Biochemist: Which surface does this minibinder cover on the Rieske iron-sulfur subunit of the Nocardia cytochrome bc1 complex?

The target sequence is: MSSHLPAPSRRVLLGTAGALAAGAATGCGSGQASDDRSAEPFTVNMADIPVGGGTVFPERATVVTQPQPGQFRAFSAICPHRGCAVTTVDDDAIICPCHGSRFRTSDGAVTNGPAEQPLEPRTITATATELRIS

The 90-residue starting binder is: SAILRYYRLYRIYMKPYKKHKRIMRKYGRKIQKLSRIMAKNPKKSKKFRRAARRTKKYQKKWFKVDRKKQKLVRIYQPIAQKLIYLIQHA

This is the structural model for those sequences.
């Protein structure tokens, strides 16, 4: 089972659901604008990806994770529930702010709904210091 | 009640689980800093080679703590599943 703890309390993150935002400015819009570039290959530094966590690249609609040291995975940042972009990675959880869906960093599997499908994987290869996502 | 009993068992394992995660985050941050050093220096440099050796050292420490964490997960997972079941059927 995942290293992510099940939450016995109902207080588990209903998703701070972008509530902080700046309202009208963001909705899901900024994540949507990056769709045209999401198919293009790109490179990131390994140093930008926390061990045991990950980094969202919204301009590429991609989240890159490092579940274990030296193990890297990449996924579409587009949440399959309603098409919102995931915004953060907190430990081993990739978090969609709109309705609180959560996905496991190791395989993109849903760990907390309302999403019912995993994040789509993306191809990732590593050099000594860089990662290529395609 | 069974709910309270399982909740107490769950808490016994949650504290050391969170401690292990915290330690692993510390080692992960050290690895990340070393990765920045490696990215900024030629592969043949002494700085690159030293950072690479220290990265391997912290990776071993990270995996050692992860093994302890995984043993805790194997113990508490069925407790947590039972607790969720009991709450849902209360």
């Amino acid at each position: 089972m995942s290293s992510h703890l099940p939450a016995p309390s109902r207080r588990v993150l209903l998703g701070t659901a972008g509530a902080l935002a700046a309202g009208a400015a963001t909705g899901c819009g900024s994540g949507q604008a990056s769709d045209d570039r999401s198919a293009e290959p790109f490179t990131v530094n390994m140093a930008d990806i926390p061990v045991g966590g990950g980094t969202v690249f919204p301009e590429r609609a991609t989240v890159v994770t490092q579940p274990q040291p030296g193990q890297f995975r990449a996924f579409s940042a587009i949440c399959p529930h309603r098409g919102c972009a995931v915004t953060t990675v907190d430990d081993d959880a990739i978090i969609c702010p709109c309705h609180g869906s959560r996905f496991r960093t190791s395989d993109g599997a849903v760990t907390n709904g309302p999403a019912e499908q995993p994040l789509e994987p993306r191809t990732i290869t590593a050099t000594a210091t860089e990662l290529r996502i395609s | 009640s069974a709910i309270l009993r399982y909740y107490r068992l769950y808490r016994i394992y949650m504290k050391p689980y969170k401690k292990h995660k915290r330690i692993m985050r510390k080692y992960g941050r050290k690895i990340q800093k070393l990765s920045r050093i490696m990215a900024k220096n030629p592969k043949k440099s002494k700085k690159f080679r030293r950072a690479a050796r220290r990265t391997k050292k912290y990776q071993k420490k990270w995996f050692k703590v992860d093994r302890k964490k995984q043993k805790l997960v194997r113990i508490y997972q069925p407790i947590a599943q039972k607790l969720i079941y009991l709450i849902q059927h209360a």

Structural biologist: It lies mostly over loops. Binder helix 1 meets the target's Leu5, Val51, Pro69, Asp91 and Thr129, along with Ala47 in a helical stretch. Helix 2 shares some of that surface and also covers target Gln68. All the structures and outcomes here are computed, not measured.

Biochemist: Take the starting design as the current lead. What do Q59I and I87L together do to binding?

Structural biologist: Both are in binder helix 2, where Gln59 rests on target Pro69 and Ile87 has no consistent partner. Binding is predicted to suffer, and the mutant has no reliable placement on the target. I suspect Q59I, since it alters an existing contact, but the pair doesn't separate the effects.

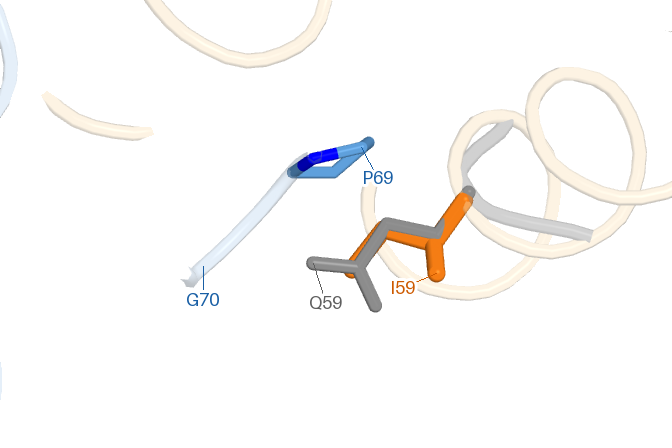
Q59I is shown near target Pro69 and Gly70, with the old side chain gray, the new one orange and the target's residues blue. Here and below, any dashes link polar atoms that lie close in one sampled model; only those that persist from model to model count as bonds in the text.

Biochemist: How does G28R affect affinity?

Structural biologist: Gly28, in binder helix 1, just grazes target Val51. Predicted affinity falls sharply, and no dependable complex emerges. Glycine may let the helix approach this loop too closely to leave room for a long, charged arginine.

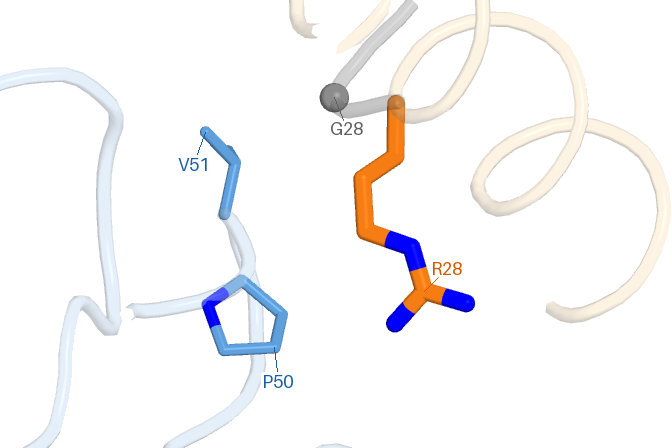
G28R is shown beside target Pro50 and Val51.

Biochemist: Is complex formation favoured or disfavoured by Q59L alone?

Structural biologist: This again replaces the binder glutamine lying against target Pro69. Formation is predicted to be strongly disfavoured, with no settled binding position. Leucine is similar in size but branched and nonpolar, so the site may need glutamine's shape or its polar tip.

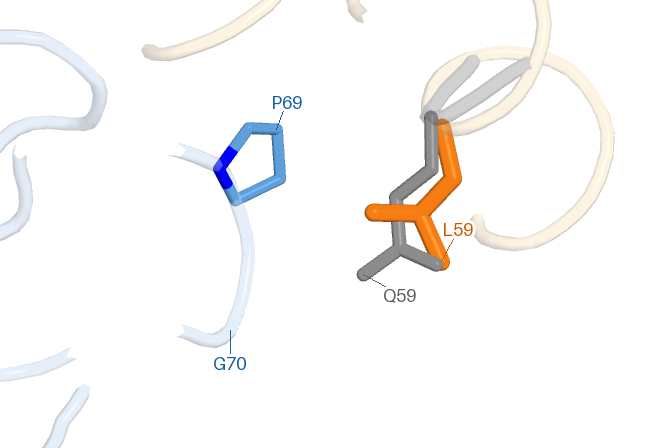
Q59L is overlaid on the lead's pose, near target Pro69 and Gly70.

Biochemist: How would you characterise the effect of R36K on binding?

Structural biologist: Arg36, in binder helix 1, lies against target Ala47. Modelled binding suffers, and the mutant's placement is uncertain. Lysine keeps the positive charge, which suggests that arginine's reach or its broad, flat end matters here.

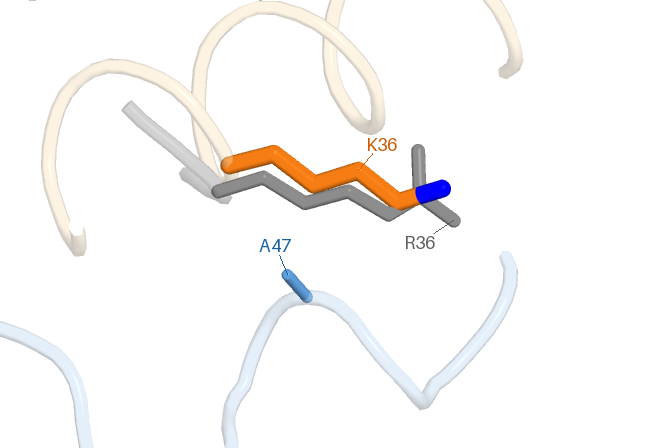
R36K is shown next to target Ala47.

Biochemist: What happens to affinity with W62Y?

Structural biologist: Trp62, in binder helix 2, spans target Val51, Gln68 and Pro69. Computed affinity drops steeply, leaving no trustworthy arrangement to inspect. Tyrosine is still aromatic, but its single ring probably cannot bridge these loops as the larger indole does.

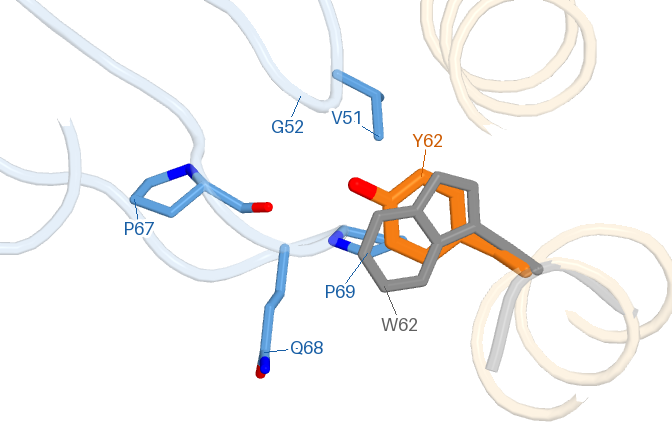
W62Y is overlaid on the lead's pose, among target Val51, Gln68 and Pro69.

Biochemist: Do Y17L and G28A together help or hinder complex formation?

Structural biologist: In binder helix 1, Tyr17 sits against target Leu5, while Gly28 skims target Val51. The pair is predicted to hinder it, and the binder finds no clear seat. Losing the ring, adding a methyl group in a tight spot, or both could be responsible.

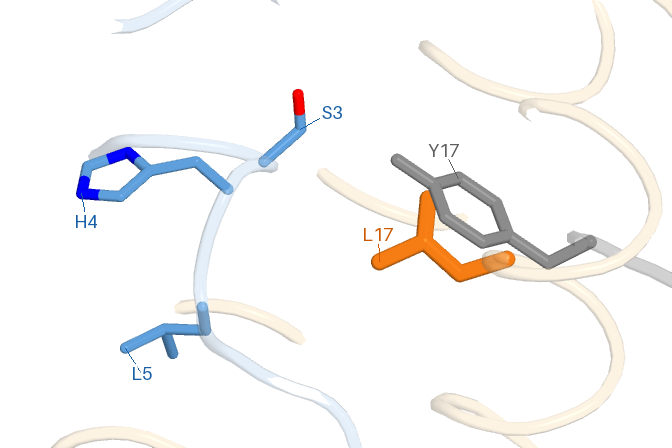
Y17L is shown with target Ser3, His4 and Leu5.

Biochemist: How does binding respond to I31V with F63D?

Structural biologist: Binder Ile31, in helix 1, contacts target Val51 and Pro69, and binder Phe63, in helix 2, covers target Gln68 and Pro69. Binding is expected to suffer badly, with no well-defined complex. Valine trims the nonpolar surface, and aspartate puts a charge where a ring was. Either could spoil the packing around that proline.

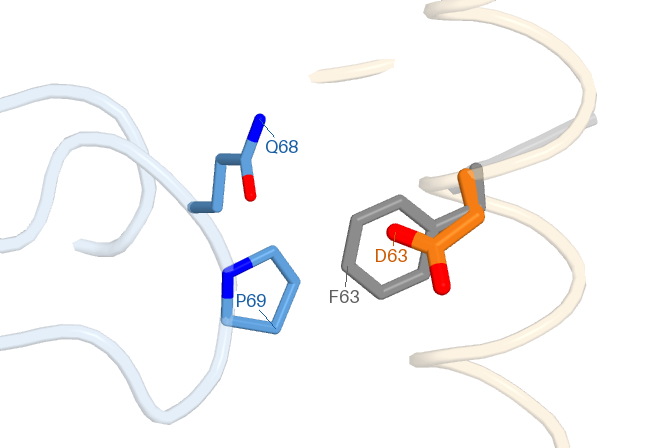
F63D is overlaid on the lead's pose, beside target Gln68 and Pro69.

Biochemist: How would you evaluate F48R for affinity?

Structural biologist: Phe48, in binder helix 2, only brushes target Thr129. There is no discernible effect on predicted affinity, so the current lead stays. The binder shifts, its arginine lightly touches target Ala128 and Thr129, and its Tyr76 loses contact with target Leu5. Position 48 seems peripheral enough to accept very different chemistry.

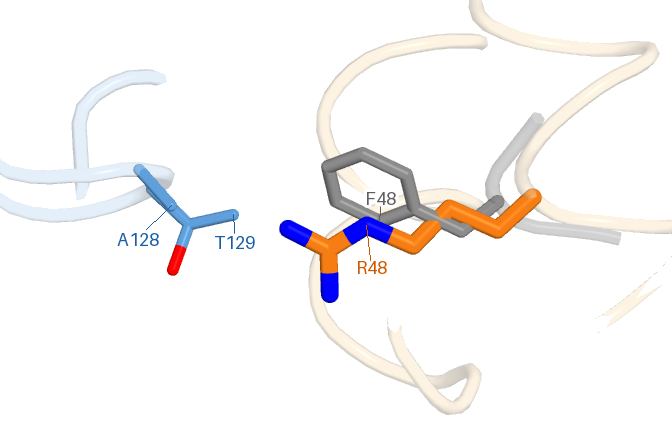
F48R is shown near target Ala128 and Thr129, with the earlier binder superimposed on the mutant's pose.

Biochemist: Does R36Q favour or disfavour the complex?

Structural biologist: This returns to the binder arginine on target Ala47. The complex is predicted to be disfavoured, and its geometry is unresolved. Glutamine, like lysine, is shorter and lacks the guanidinium group, so both results point toward arginine's length or shape.

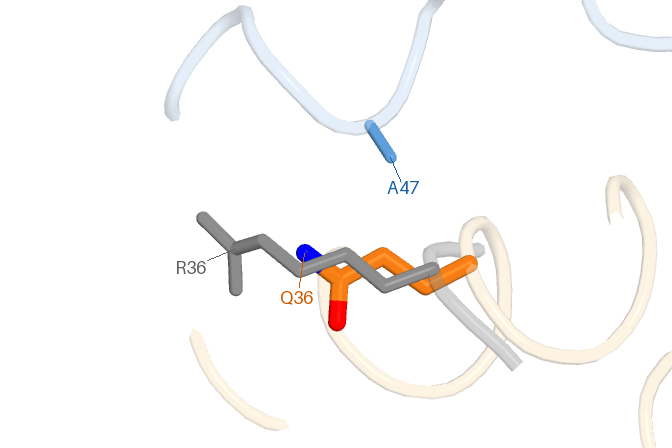
R36Q is shown beside target Ala47.

Biochemist: What does Y76M do to binding?

Structural biologist: Tyr76, in binder helix 2, leans on target Leu5. Predicted binding improves, and this mutant becomes the current lead. Methionine keeps that contact while the binder repositions, bringing its Ala80 against target Pro8. A flexible nonpolar chain may fit the leucine in a way that lets the helix settle better.

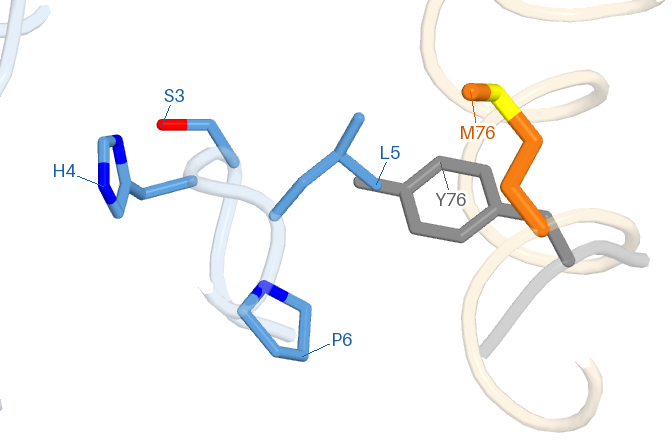
Y76M is shown alongside target Ser3, His4, Leu5 and Pro6.

Biochemist: On that background, how do G28W and M76V affect affinity?

Structural biologist: Binder Gly28 is still at the edge of target Val51, and binder Met76 rests on target Leu5. Computed affinity decreases greatly, with no credible docking arrangement. Tryptophan probably crowds the loop, as arginine may have, and valine may be too short for the leucine, though their shares are unknown.

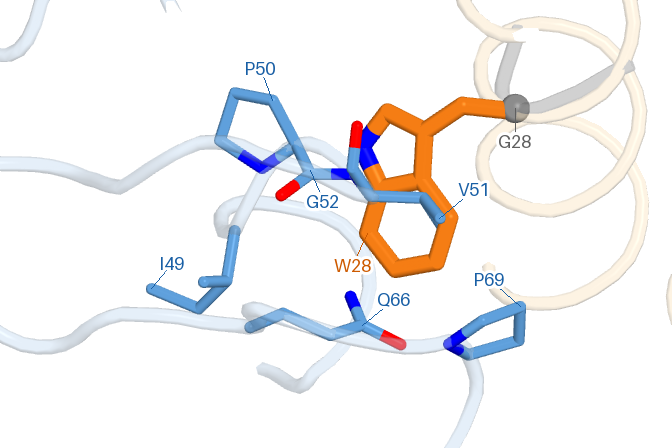
G28W is overlaid on the lead's pose, near target Pro50, Val51, Gln66 and Pro69.

Biochemist: Which way does Q59H move complex formation?

Structural biologist: Binder Gln59 still lies on target Pro69. Formation is disfavoured in the prediction. Histidine touches the same proline, so the contacts don't explain the loss. Together with the isoleucine and leucine mutants, it suggests a preference for a slender, flexible amide side chain.

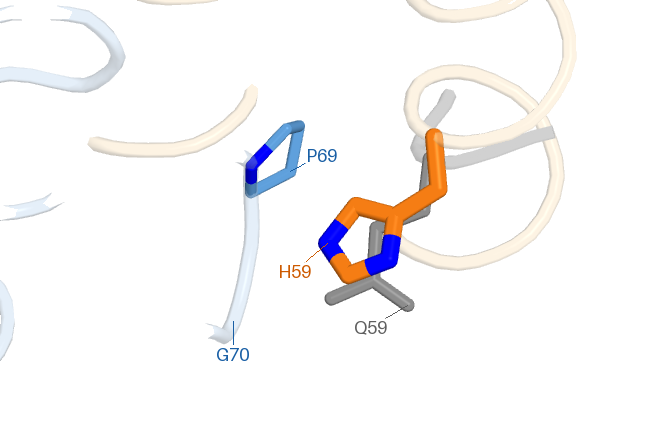
Q59H is shown with target Pro69 and Gly70.

Biochemist: What is the effect on binding of K18M with Q70S?

Structural biologist: Lys18, in binder helix 1, has no stable target contact, and Gln70, in helix 2, grazes target Ser2 and Ser3. Modelled binding improves, so both join Y76M in the current lead. Met18 still has no regular partner, and Ser70 only skims target Met1, Ser2 and Ser3. Elsewhere, binder Asp66 gains a hydrogen bond to target Ser3, and binder Ile87 meets target Thr16. The benefit looks indirect and can't be assigned to either replacement.

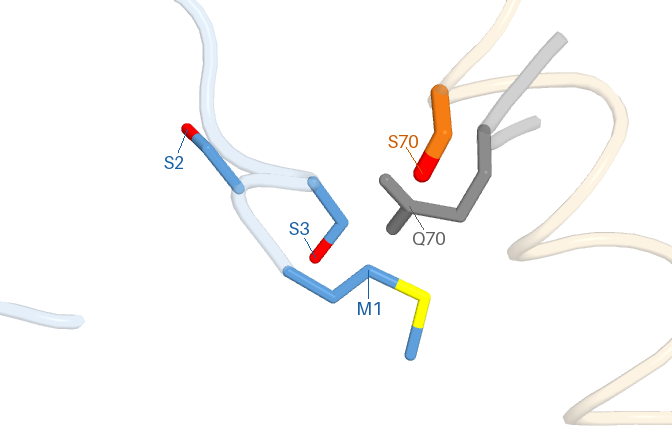
Q70S is shown near target Met1, Ser2 and Ser3.

Biochemist: Does I87V change affinity?

Structural biologist: In the current lead, binder Ile87 lies against target Leu13 and Thr16. Predicted affinity is about the same, and isoleucine stays. The shorter valine makes no lasting contact, and binder Val73 comes away from target Leu5, so these contacts may contribute little.

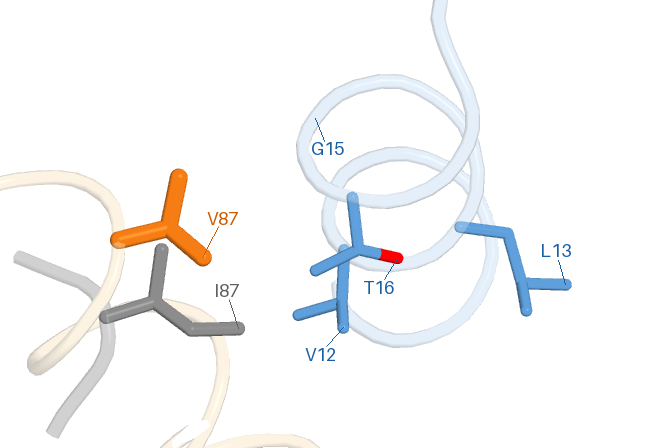
I87V is shown with target Val12, Leu13, Gly15 and Thr16.

Biochemist: Is the complex favoured or disfavoured by Y10Q with Y17W?

Structural biologist: In binder helix 1, Tyr10 contacts target Ser9, while Tyr17 both rests on target Leu5 and hydrogen-bonds to its backbone. The model strongly disfavours this complex. The binder moves, with Gln10 just reaching target Leu5 and Trp17 lying on target Pro6 instead. Binder Met14 loses Leu5, and binder Asp66 and Lys69 lose their hydrogen bonds to target Ser3. The larger ring may push this N-terminal segment out of register, but Y10Q could contribute too.

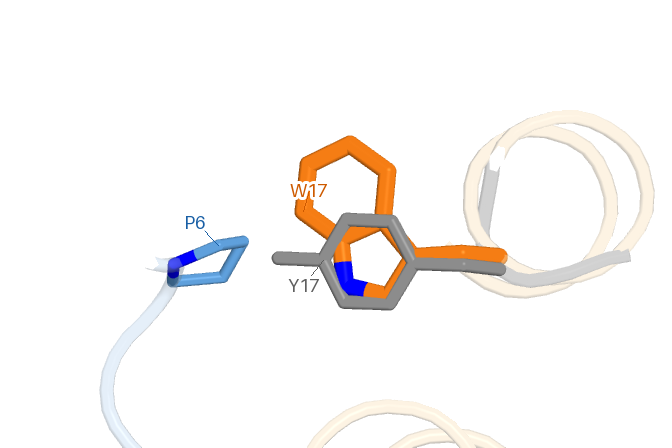
Y17W is shown beside target Pro6, with the earlier binder superimposed on the mutant's pose.

Biochemist: How would you characterise binding with S35Y?

Structural biologist: Ser35, in binder helix 1, contacts target Ala47. Binding is predicted to improve greatly, and S35Y joins the current lead. Tyrosine nestles against target Met46, Ala47 and Phe72, and hydrogen-bonds to target Gln66 and the backbone of Gly70. The ring apparently fills nonpolar space that serine leaves empty, while carrying a hydroxyl out to polar partners beyond serine's reach.

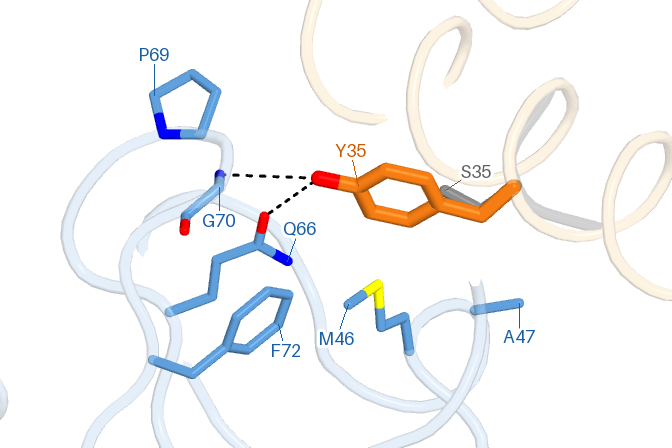
S35Y is shown among target Met46, Ala47, Gln66, Gly70 and Phe72.

Biochemist: What does G28E do to affinity?

Structural biologist: Binder Gly28 retains its glancing contact with target Val51. Expected affinity decreases sharply. Glutamate presses on that valine and the binder shifts. Its Arg25 gains a salt bridge to target Asp91, and its Gln32 gains hydrogen bonds to the backbone of target Ile49 and Val51. However, binder Tyr35 loses target Met46 and Phe72, and binder Tyr17 loses its packing against target Leu5. A side chain here seems to lever the helix away from contacts that matter more than the new ones.

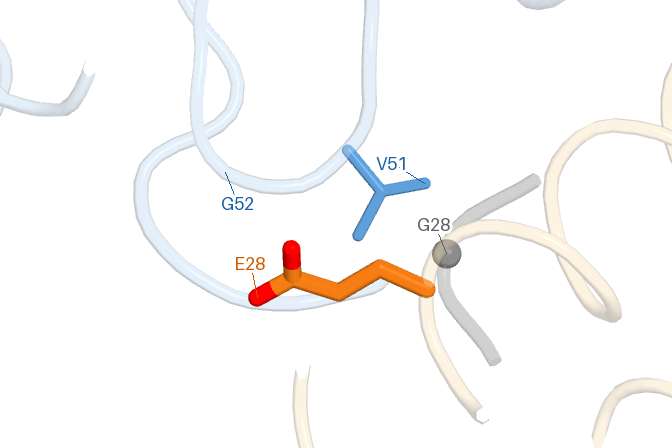
G28E is shown next to target Val51 and Gly52.

Biochemist: And how does I84Y affect complex formation?

Structural biologist: Ile84, in binder helix 2, scarcely reaches target Arg11. Formation is predicted to be essentially unaffected, so the current lead is kept. Tyrosine finds no consistent partner, and binder Ala80 loses target Pro8. This end of the interface appears fairly tolerant.

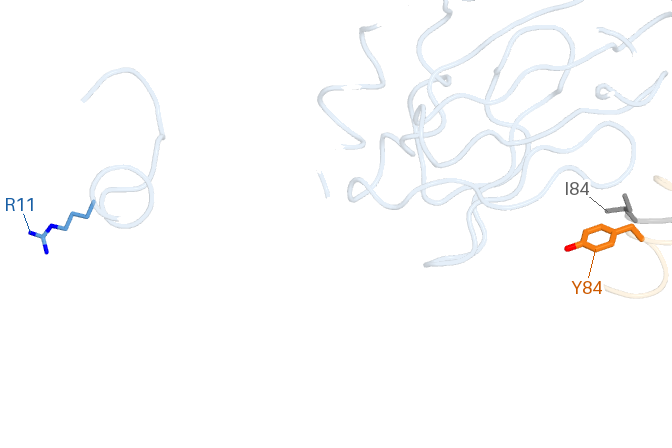
I84Y is shown near target Arg11.

Biochemist: Which design ranks highest overall?

Structural biologist: The one carrying K18M, S35Y, Q70S and Y76M. It is predicted to bind far better than the start, and its interface is modelled with confidence.

Its sequence is: SAILRYYRLYRIYMKPYMKHKRIMRKYGRKIQKLYRIMAKNPKKSKKFRRAARRTKKYQKKWFKVDRKKSKLVRIMQPIAQKLIYLIQHA

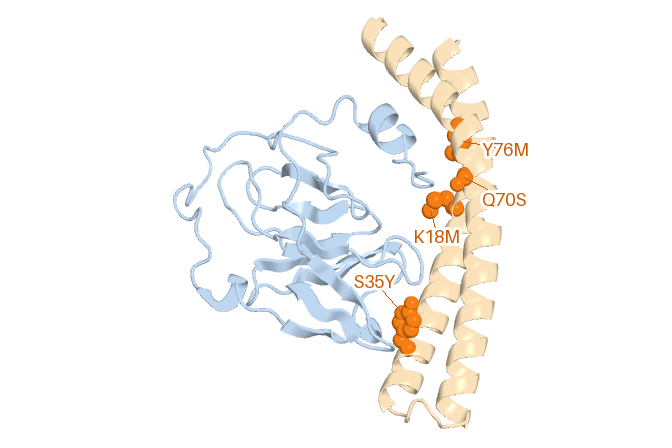
The whole complex is shown with the target pale blue, the binder pale orange and the side chains that differ from the start as orange spheres.

Biochemist: So what does this target want from a binder?

Structural biologist: The predictions favour a close fit around target Val51, Gln68 and Pro69, supplied by binder Ile31, Gln59, Trp62 and Phe63. The evidence is most direct for glutamine at 59 and tryptophan at 62, since the other two change only as a pair. Next to this patch they favour tyrosine at binder position 35, combining ring packing with hydrogen bonds, and arginine at 36 over target Ala47.

Around target Leu5, they favour flexible, nonpolar methionine at binder position 76 and probably tyrosine at 17. Binder Lys21 adds a salt bridge to target Asp91, and binder Asp66 a hydrogen bond to target Ser3, though neither is varied. Binder Met18 and Ser70 are supported only together, while positions 48, 84 and 87 look more forgiving.

The predictions argue against replacing binder Gly28, shrinking Trp62, or assuming that a similar side chain will serve at 36 or 59. They also count against extra polar contacts that come at the cost of the packing made by binder Tyr17 and Tyr35.